The target is a Bro-N domain-containing protein from Xanthobacteraceae, or possibly one domain of it. Its binding site centres on a proline-rich loop, with a hydrophobic patch and a second loop nearby. The binder is a 73-residue minibinder. All structures and binding outcomes here come from computation, not from measurement.

Target sequence: MTDATPTHAPKSPILATLRFEGKTIRATRHPAHGRMLMAHDVLLAIGYIPKPPHGARPILNGLKVSDTNRITLTRGDFDTTEGRPEPTFSKATFLNRVGLDELVAGAAAKKVKTFGPWMADVMENGAPKRKPKAVPEAAPEVSAEGLPWED

Starting binder: NLPPYFNENGEPLMDDDMAEKIGRAVYAVRNGEPYDAEKIARRFRHTVEEIERIVQFWVDYYDAEDAAKAAAQ

At the start, binder Ala19, Glu20, Ile22, Trp58, Tyr61, Tyr62 and Glu65 gather around the target's proline-rich loop, Ile49 to Pro53. Binder residues 15 to 17 and 43 to 46 meet target Arg75 and the stretch from Glu86 to Thr93. Mutations are always in the binder, and each variant is built on and compared with the best design so far.

## Variant 1

The binder is altered by E11R, D15I, E20V and F44R, and its predicted grip is greatly loosened. Binder Asp15 originally rests against target Phe89 and Ala92, and binder Phe44 against target Ser90. The variant cannot be placed reliably on the target, so its contacts offer no explanation.

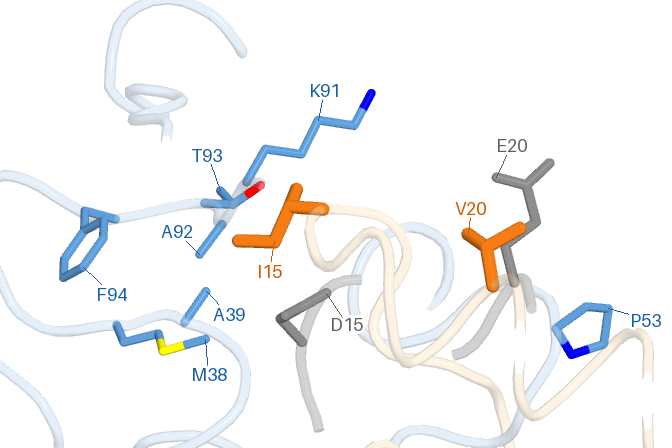
D15I and E20V, overlaid on the earlier pose near target Met38, Pro53 and Ala92, with old side chains gray, new ones orange and target residues blue. The close-ups each come from a single predicted structure, whose polar contacts are dashed; the text counts only contacts that most of the models share.

## Variant 2

The predicted effect of R43Y and W58Y is weaker binding. Binder residue 43 keeps its backbone hydrogen bond to target Arg75. Binder Trp58 spans target Ile49, Lys51 and Pro52, whereas tyrosine covers only Pro52 and hydrogen-bonds to the Pro50 backbone. That bond may not repay the loss of the larger ring.

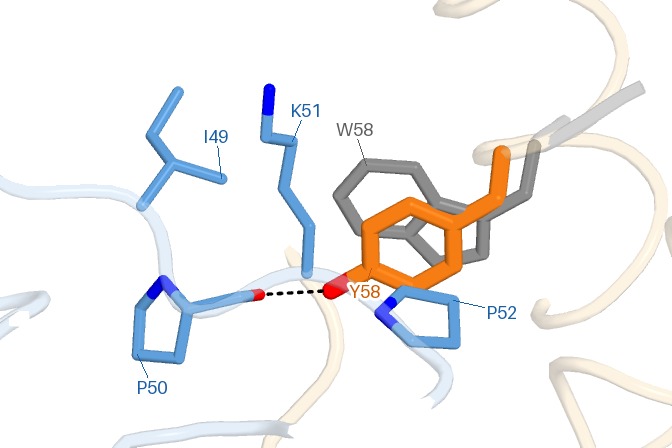
W58Y beside target Ile49, Pro50, Lys51 and Pro52.

## Variant 3

With D15K, E20H, F44W and R45I, binding is expected to be severely compromised. Isoleucine cannot form the salt bridge that binder Arg45 makes with target Glu86, and D15K reverses a charge at the interface. No dependable pose emerges, however, so the cause stays open.

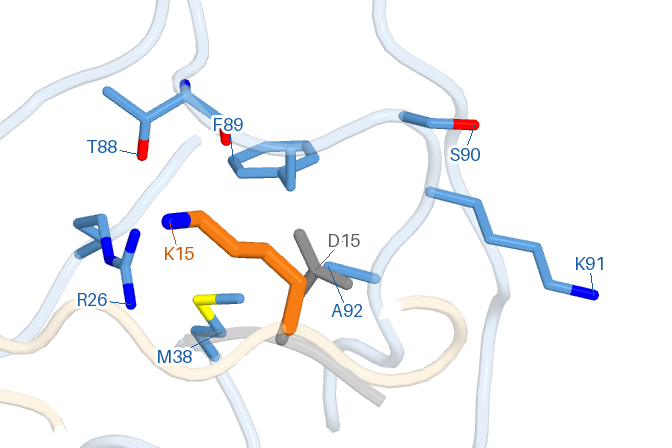
D15K near target Arg26, Phe89, Lys91 and Ala92.

## Variant 4

There is reason to expect that H46N and Y61F leave binding about the same. Binder residue 46 lets go of target Thr88, while binder Phe61 stays against target Lys51 and reaches Ile49. Neither the histidine nor the tyrosine hydroxyl seems essential, but without a gain the starting design is retained.

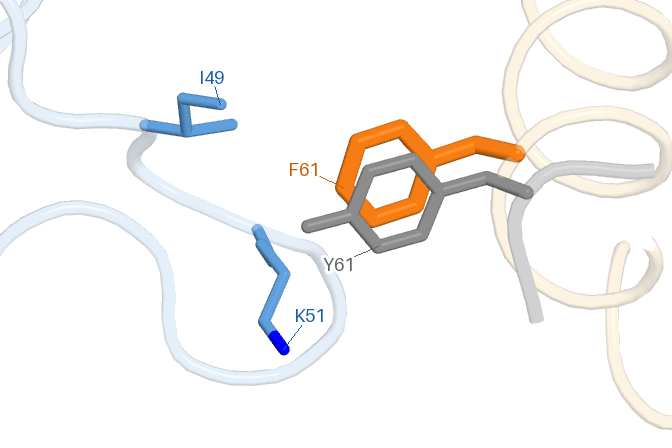
Y61F beside target Ile49 and Lys51.

## Variant 5

The predicted consequence of W58Y and Y61E is much weaker binding. Binder Tyr58 again covers only target Pro52, and binder Glu61 scarcely reaches target Lys51, where the old ring lay. Lysine has a long hydrocarbon stem, and covering it may matter more here than offering an opposite charge.

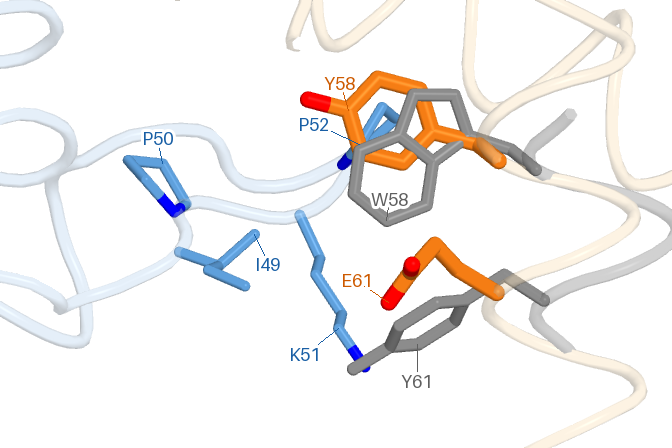
W58Y and Y61E along target Ile49 to Pro52.

## Variant 6

All told, the G10Q, D15Y, G23W and R45E variant is modelled to bind far more weakly. Binder Gly23 sits near target Pro52 and Pro53, where tryptophan might not fit, and binder Glu45 could repel target Glu86. Both ideas are conjecture, since the variant's placement is uncertain.

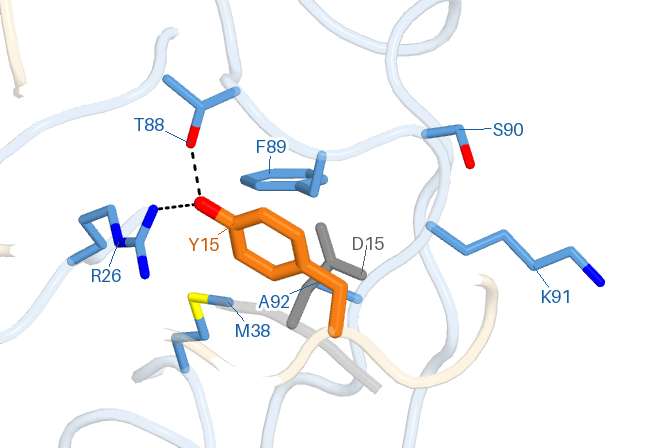
D15Y near target Met38, Phe89 and Ala92.

## Variant 7

The binder is altered by N9S, E11D, P12I and R45V, and its computed grip stays roughly as it was. Binder residue 45 gives up its salt bridge to target Glu86 and its packing, but also escapes the like charge of target Arg75. Binder Pro3 replaces Trp58 against target Ile49, and binder Tyr5 bonds to the target's Pro50 backbone. Gains and losses may cancel, and the mutations are not kept.

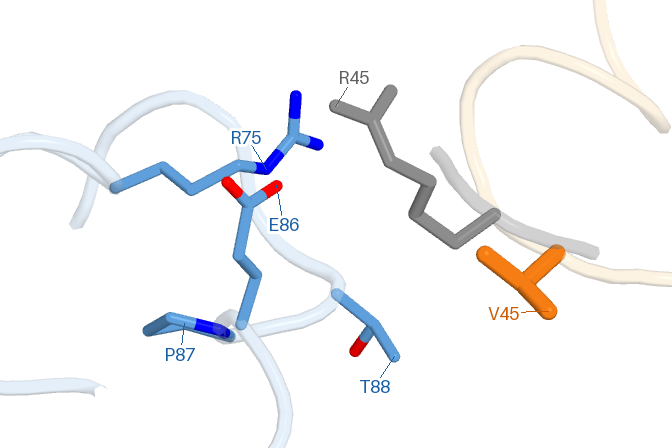
R45V near target Arg75, Glu86 and Thr88.

## Variant 8

The computed effect of E8P, E11I, L13I and A19S is much stronger binding. Neither glutamate held the target steadily. Now binder Pro8 lies against target Gly22 and Lys23, and binder Ile11 against target Leu44 and Ile49. Binder Ile13 only grazes the surface, while Ser19 stays on target Pro52 and adds a hydrogen bond to target His40.

Burying hydrophobic surface under a previously idle loop is a plausible explanation, though no single mutation can take the credit. All four are carried forward.

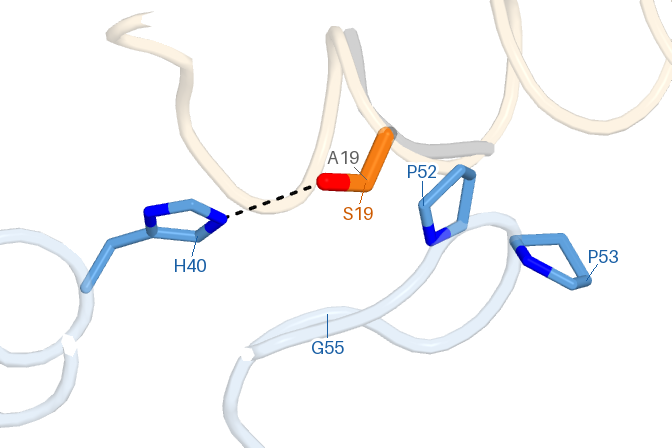
A19S beside target His40, Pro52, Pro53 and Gly55.

## Variant 9

With P8A, I22V, R43S and Y62L, predicted binding is compromised. Binder Ala8 largely withdraws from target Gly22 and Lys23. Binder Leu62 loses the tyrosine's contact with target Lys51 and, lacking a hydroxyl, its bond to the Pro52 backbone. Binder residues 22 and 43 keep their contacts, making them less obvious suspects.

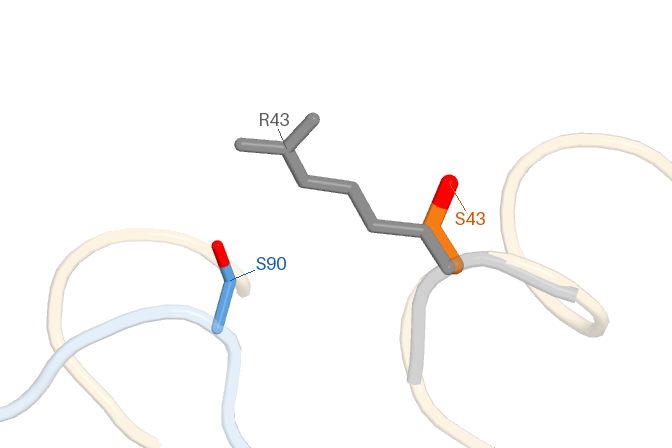
R43S near target Ser90.

## Variant 10

There is reason to expect that D16L and Y61I make binding far weaker. Binder Asp16 hydrogen-bonds to target Thr93 and the Ala56 backbone, which a leucine side chain cannot do. Binder residue 61 leaves target Ile49 and Lys51. Unchanged residues lose contacts too, suggesting that the disturbance spreads.

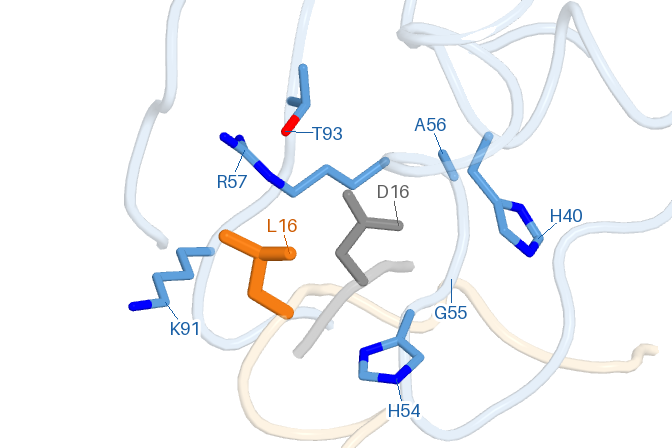
D16L among target Ala56, Arg57, Lys91 and Thr93.

## Variant 11

The modelled consequence of M14Q and R43Y is weakened binding. Binder residue 14 stays with target His40 but loses its packing against target Pro52 and its backbone bond to target Arg26. Binder Tyr43 gains contact with target Ser90. Nonpolar methionine may suit the proline ring better, although R43Y could share the blame.

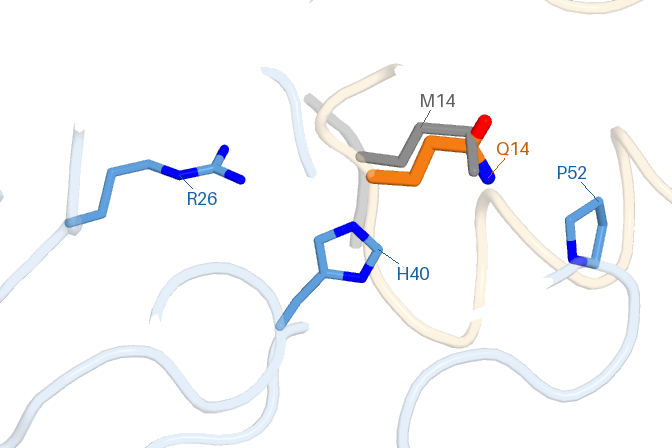
M14Q among target Arg26, His40 and Pro52.

## Variant 12

All told, the D16K, E20A, F44D and E65Y variant is predicted to bind far more weakly. The hydrogen bonds of binder Asp16 vanish again, along with the salt bridge from binder Glu65 to target Lys51, and both losses plausibly count. Binder Ala20 still bonds to target Pro53, because that link joins backbone to backbone.

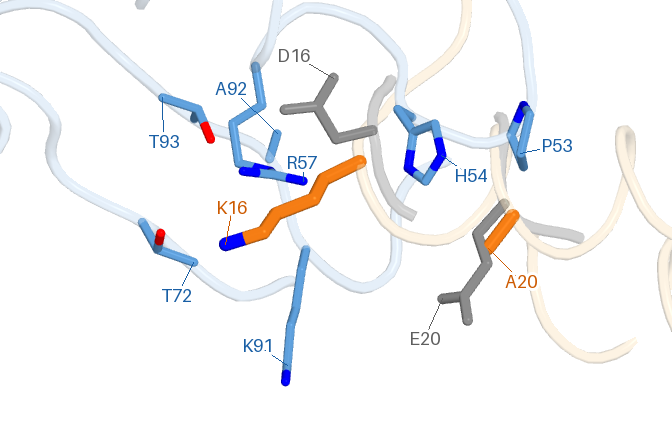
D16K and E20A near target Pro53, Lys91 and Thr93.

## Variant 13

The binder is altered by N7W, I11M, I13K and I22L, and its modelled grip is greatly loosened. Binder residue 7 trades a hydrogen bond to target Thr24 for packing. Binder residues 11, 58 and 61 all lose target Ile49, and binder Leu22 only brushes target Pro52. Side-chain shape seems to matter, since methionine and leucine are hydrophobic too.

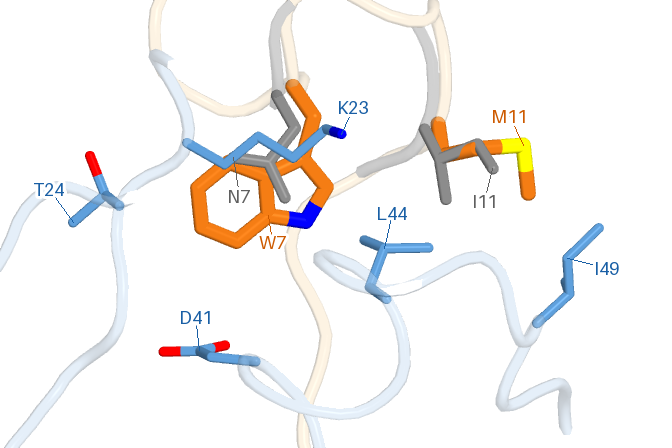
N7W and I11M near target Thr24, Asp41, Leu44 and Ile49.

## Variant 14

The predicted effect of P3I and N9D is stronger binding. Binder Asn9 only skims target Lys23, but aspartate, similar in shape and negatively charged, forms a salt bridge with it. Binder residue 3 has no lasting contact before or after, so the bridge is the more evident explanation, though it is not tested alone. Both mutations join the best design so far.

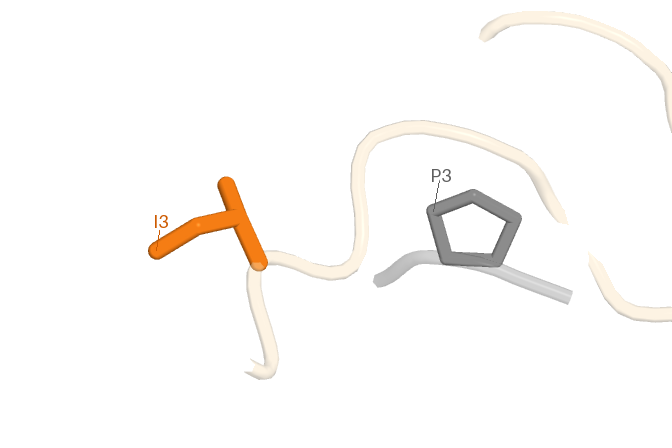
P3I, with the old binder overlaid on the new pose and no target residue close enough to draw.

## Variant 15

With S19F and E20S, binding is expected to suffer. Binder Phe19 reaches beyond target Pro52 to His40 and the whole run from Pro50 to Gly55, and binder Ser20 keeps its backbone bond. Yet binder Met14 loses target Arg26 and Pro52, and binder Arg43 its bond to target Arg75. The bulky ring may win its contacts by displacing others.

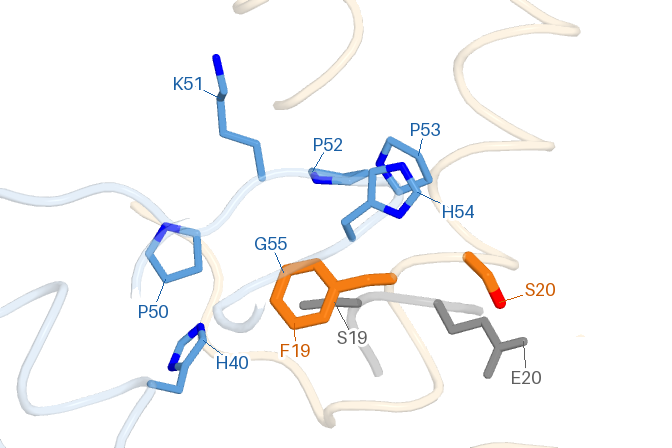
S19F and E20S beside target His40 and Pro50 to Gly55.

## Variant 16

There is reason to expect that M14Q, D15V, D16L and R45Q make binding much weaker. Binder Val15 and Leu16 find new packing, but the hydrogen bonds to target Arg26 and Thr93 and the salt bridge to target Glu86 disappear. As in variant 10, a hydrophobic residue seems a poor substitute for binder Asp16.

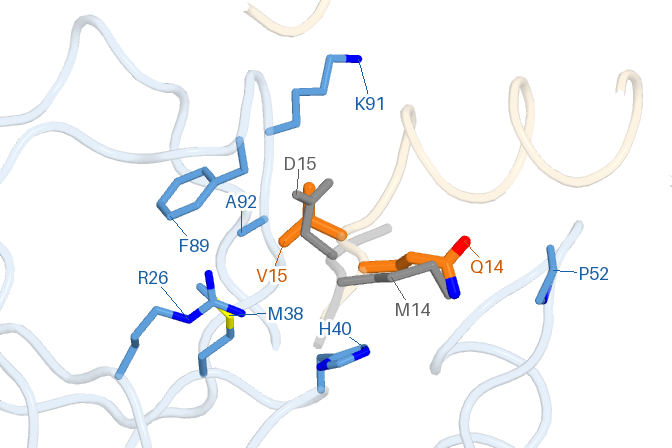
D15V and M14Q among target Arg26, Met38, His40 and Phe89.

## Variant 17

The predicted consequence of P12A, M14Y, F44Y and R45K is greatly weakened binding. Binder Lys45 preserves the bridge to target Glu86. Binder residue 14 loses its backbone bonds and target Pro52, although binder Ala12 picks up target Arg26. Binder Pro8 and Asp9 both release target Lys23, so a shift in their loop may contribute.

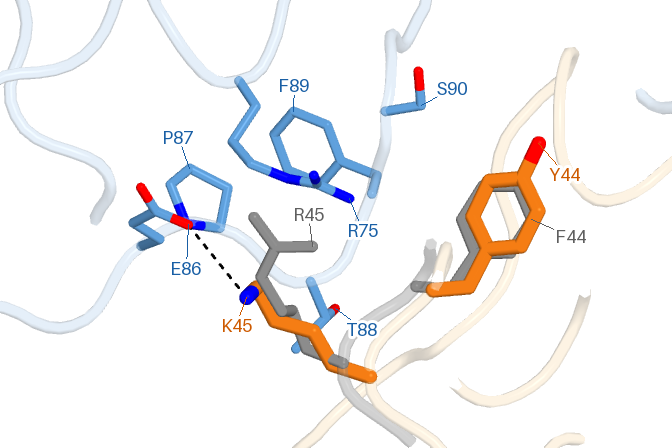
R45K and F44Y near target Arg75, Glu86 and Ser90.

## The resulting design

The best design overall is variant 14, predicted to bind far better than the start. It carries P3I, E8P, N9D, E11I, L13I and A19S.

Final binder: NLIPYFNPDGIPIMDDDMSEKIGRAVYAVRNGEPYDAEKIARRFRHTVEEIERIVQFWVDYYDAEDAAKAAAQ

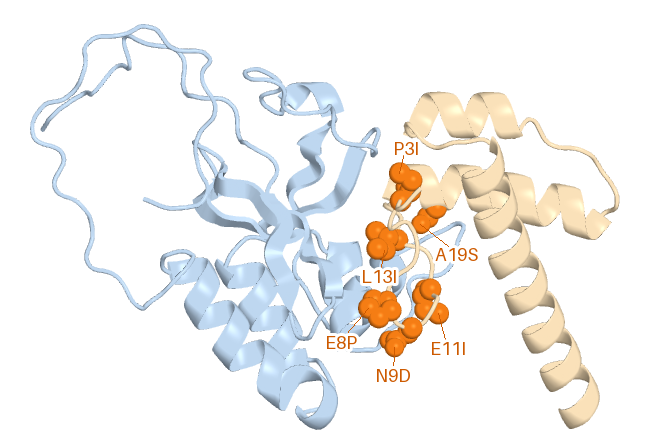
The final complex, with the target pale blue, the binder pale orange and side chains that differ from the start as orange spheres.

The predictions favor a binder that wraps the target's proline-rich loop. That means aromatic rings at binder positions 58, 61 and 62, methionine at 14, isoleucine at 22, a small residue at 19, and glutamate at 65 to pair with target Lys51. They also favor extending the interface, with proline at 8 and aspartate at 9 against target Lys23, and isoleucine at 11 on target Leu44 and Ile49. Binder aspartates 16 and 17 supply hydrogen bonds to target Thr93 and Ser90, though 17 is never varied. Binder positions 45 and 46 appear more forgiving.

The predictions disfavor replacing binder Met14, Asp15 or Asp16, shrinking Trp58, removing the rings at 61 or 62, and adding bulk at 19. Because mutations always come in groups, each preference is an inference. Together they favor adding contacts at the edge of the site while leaving its centre undisturbed.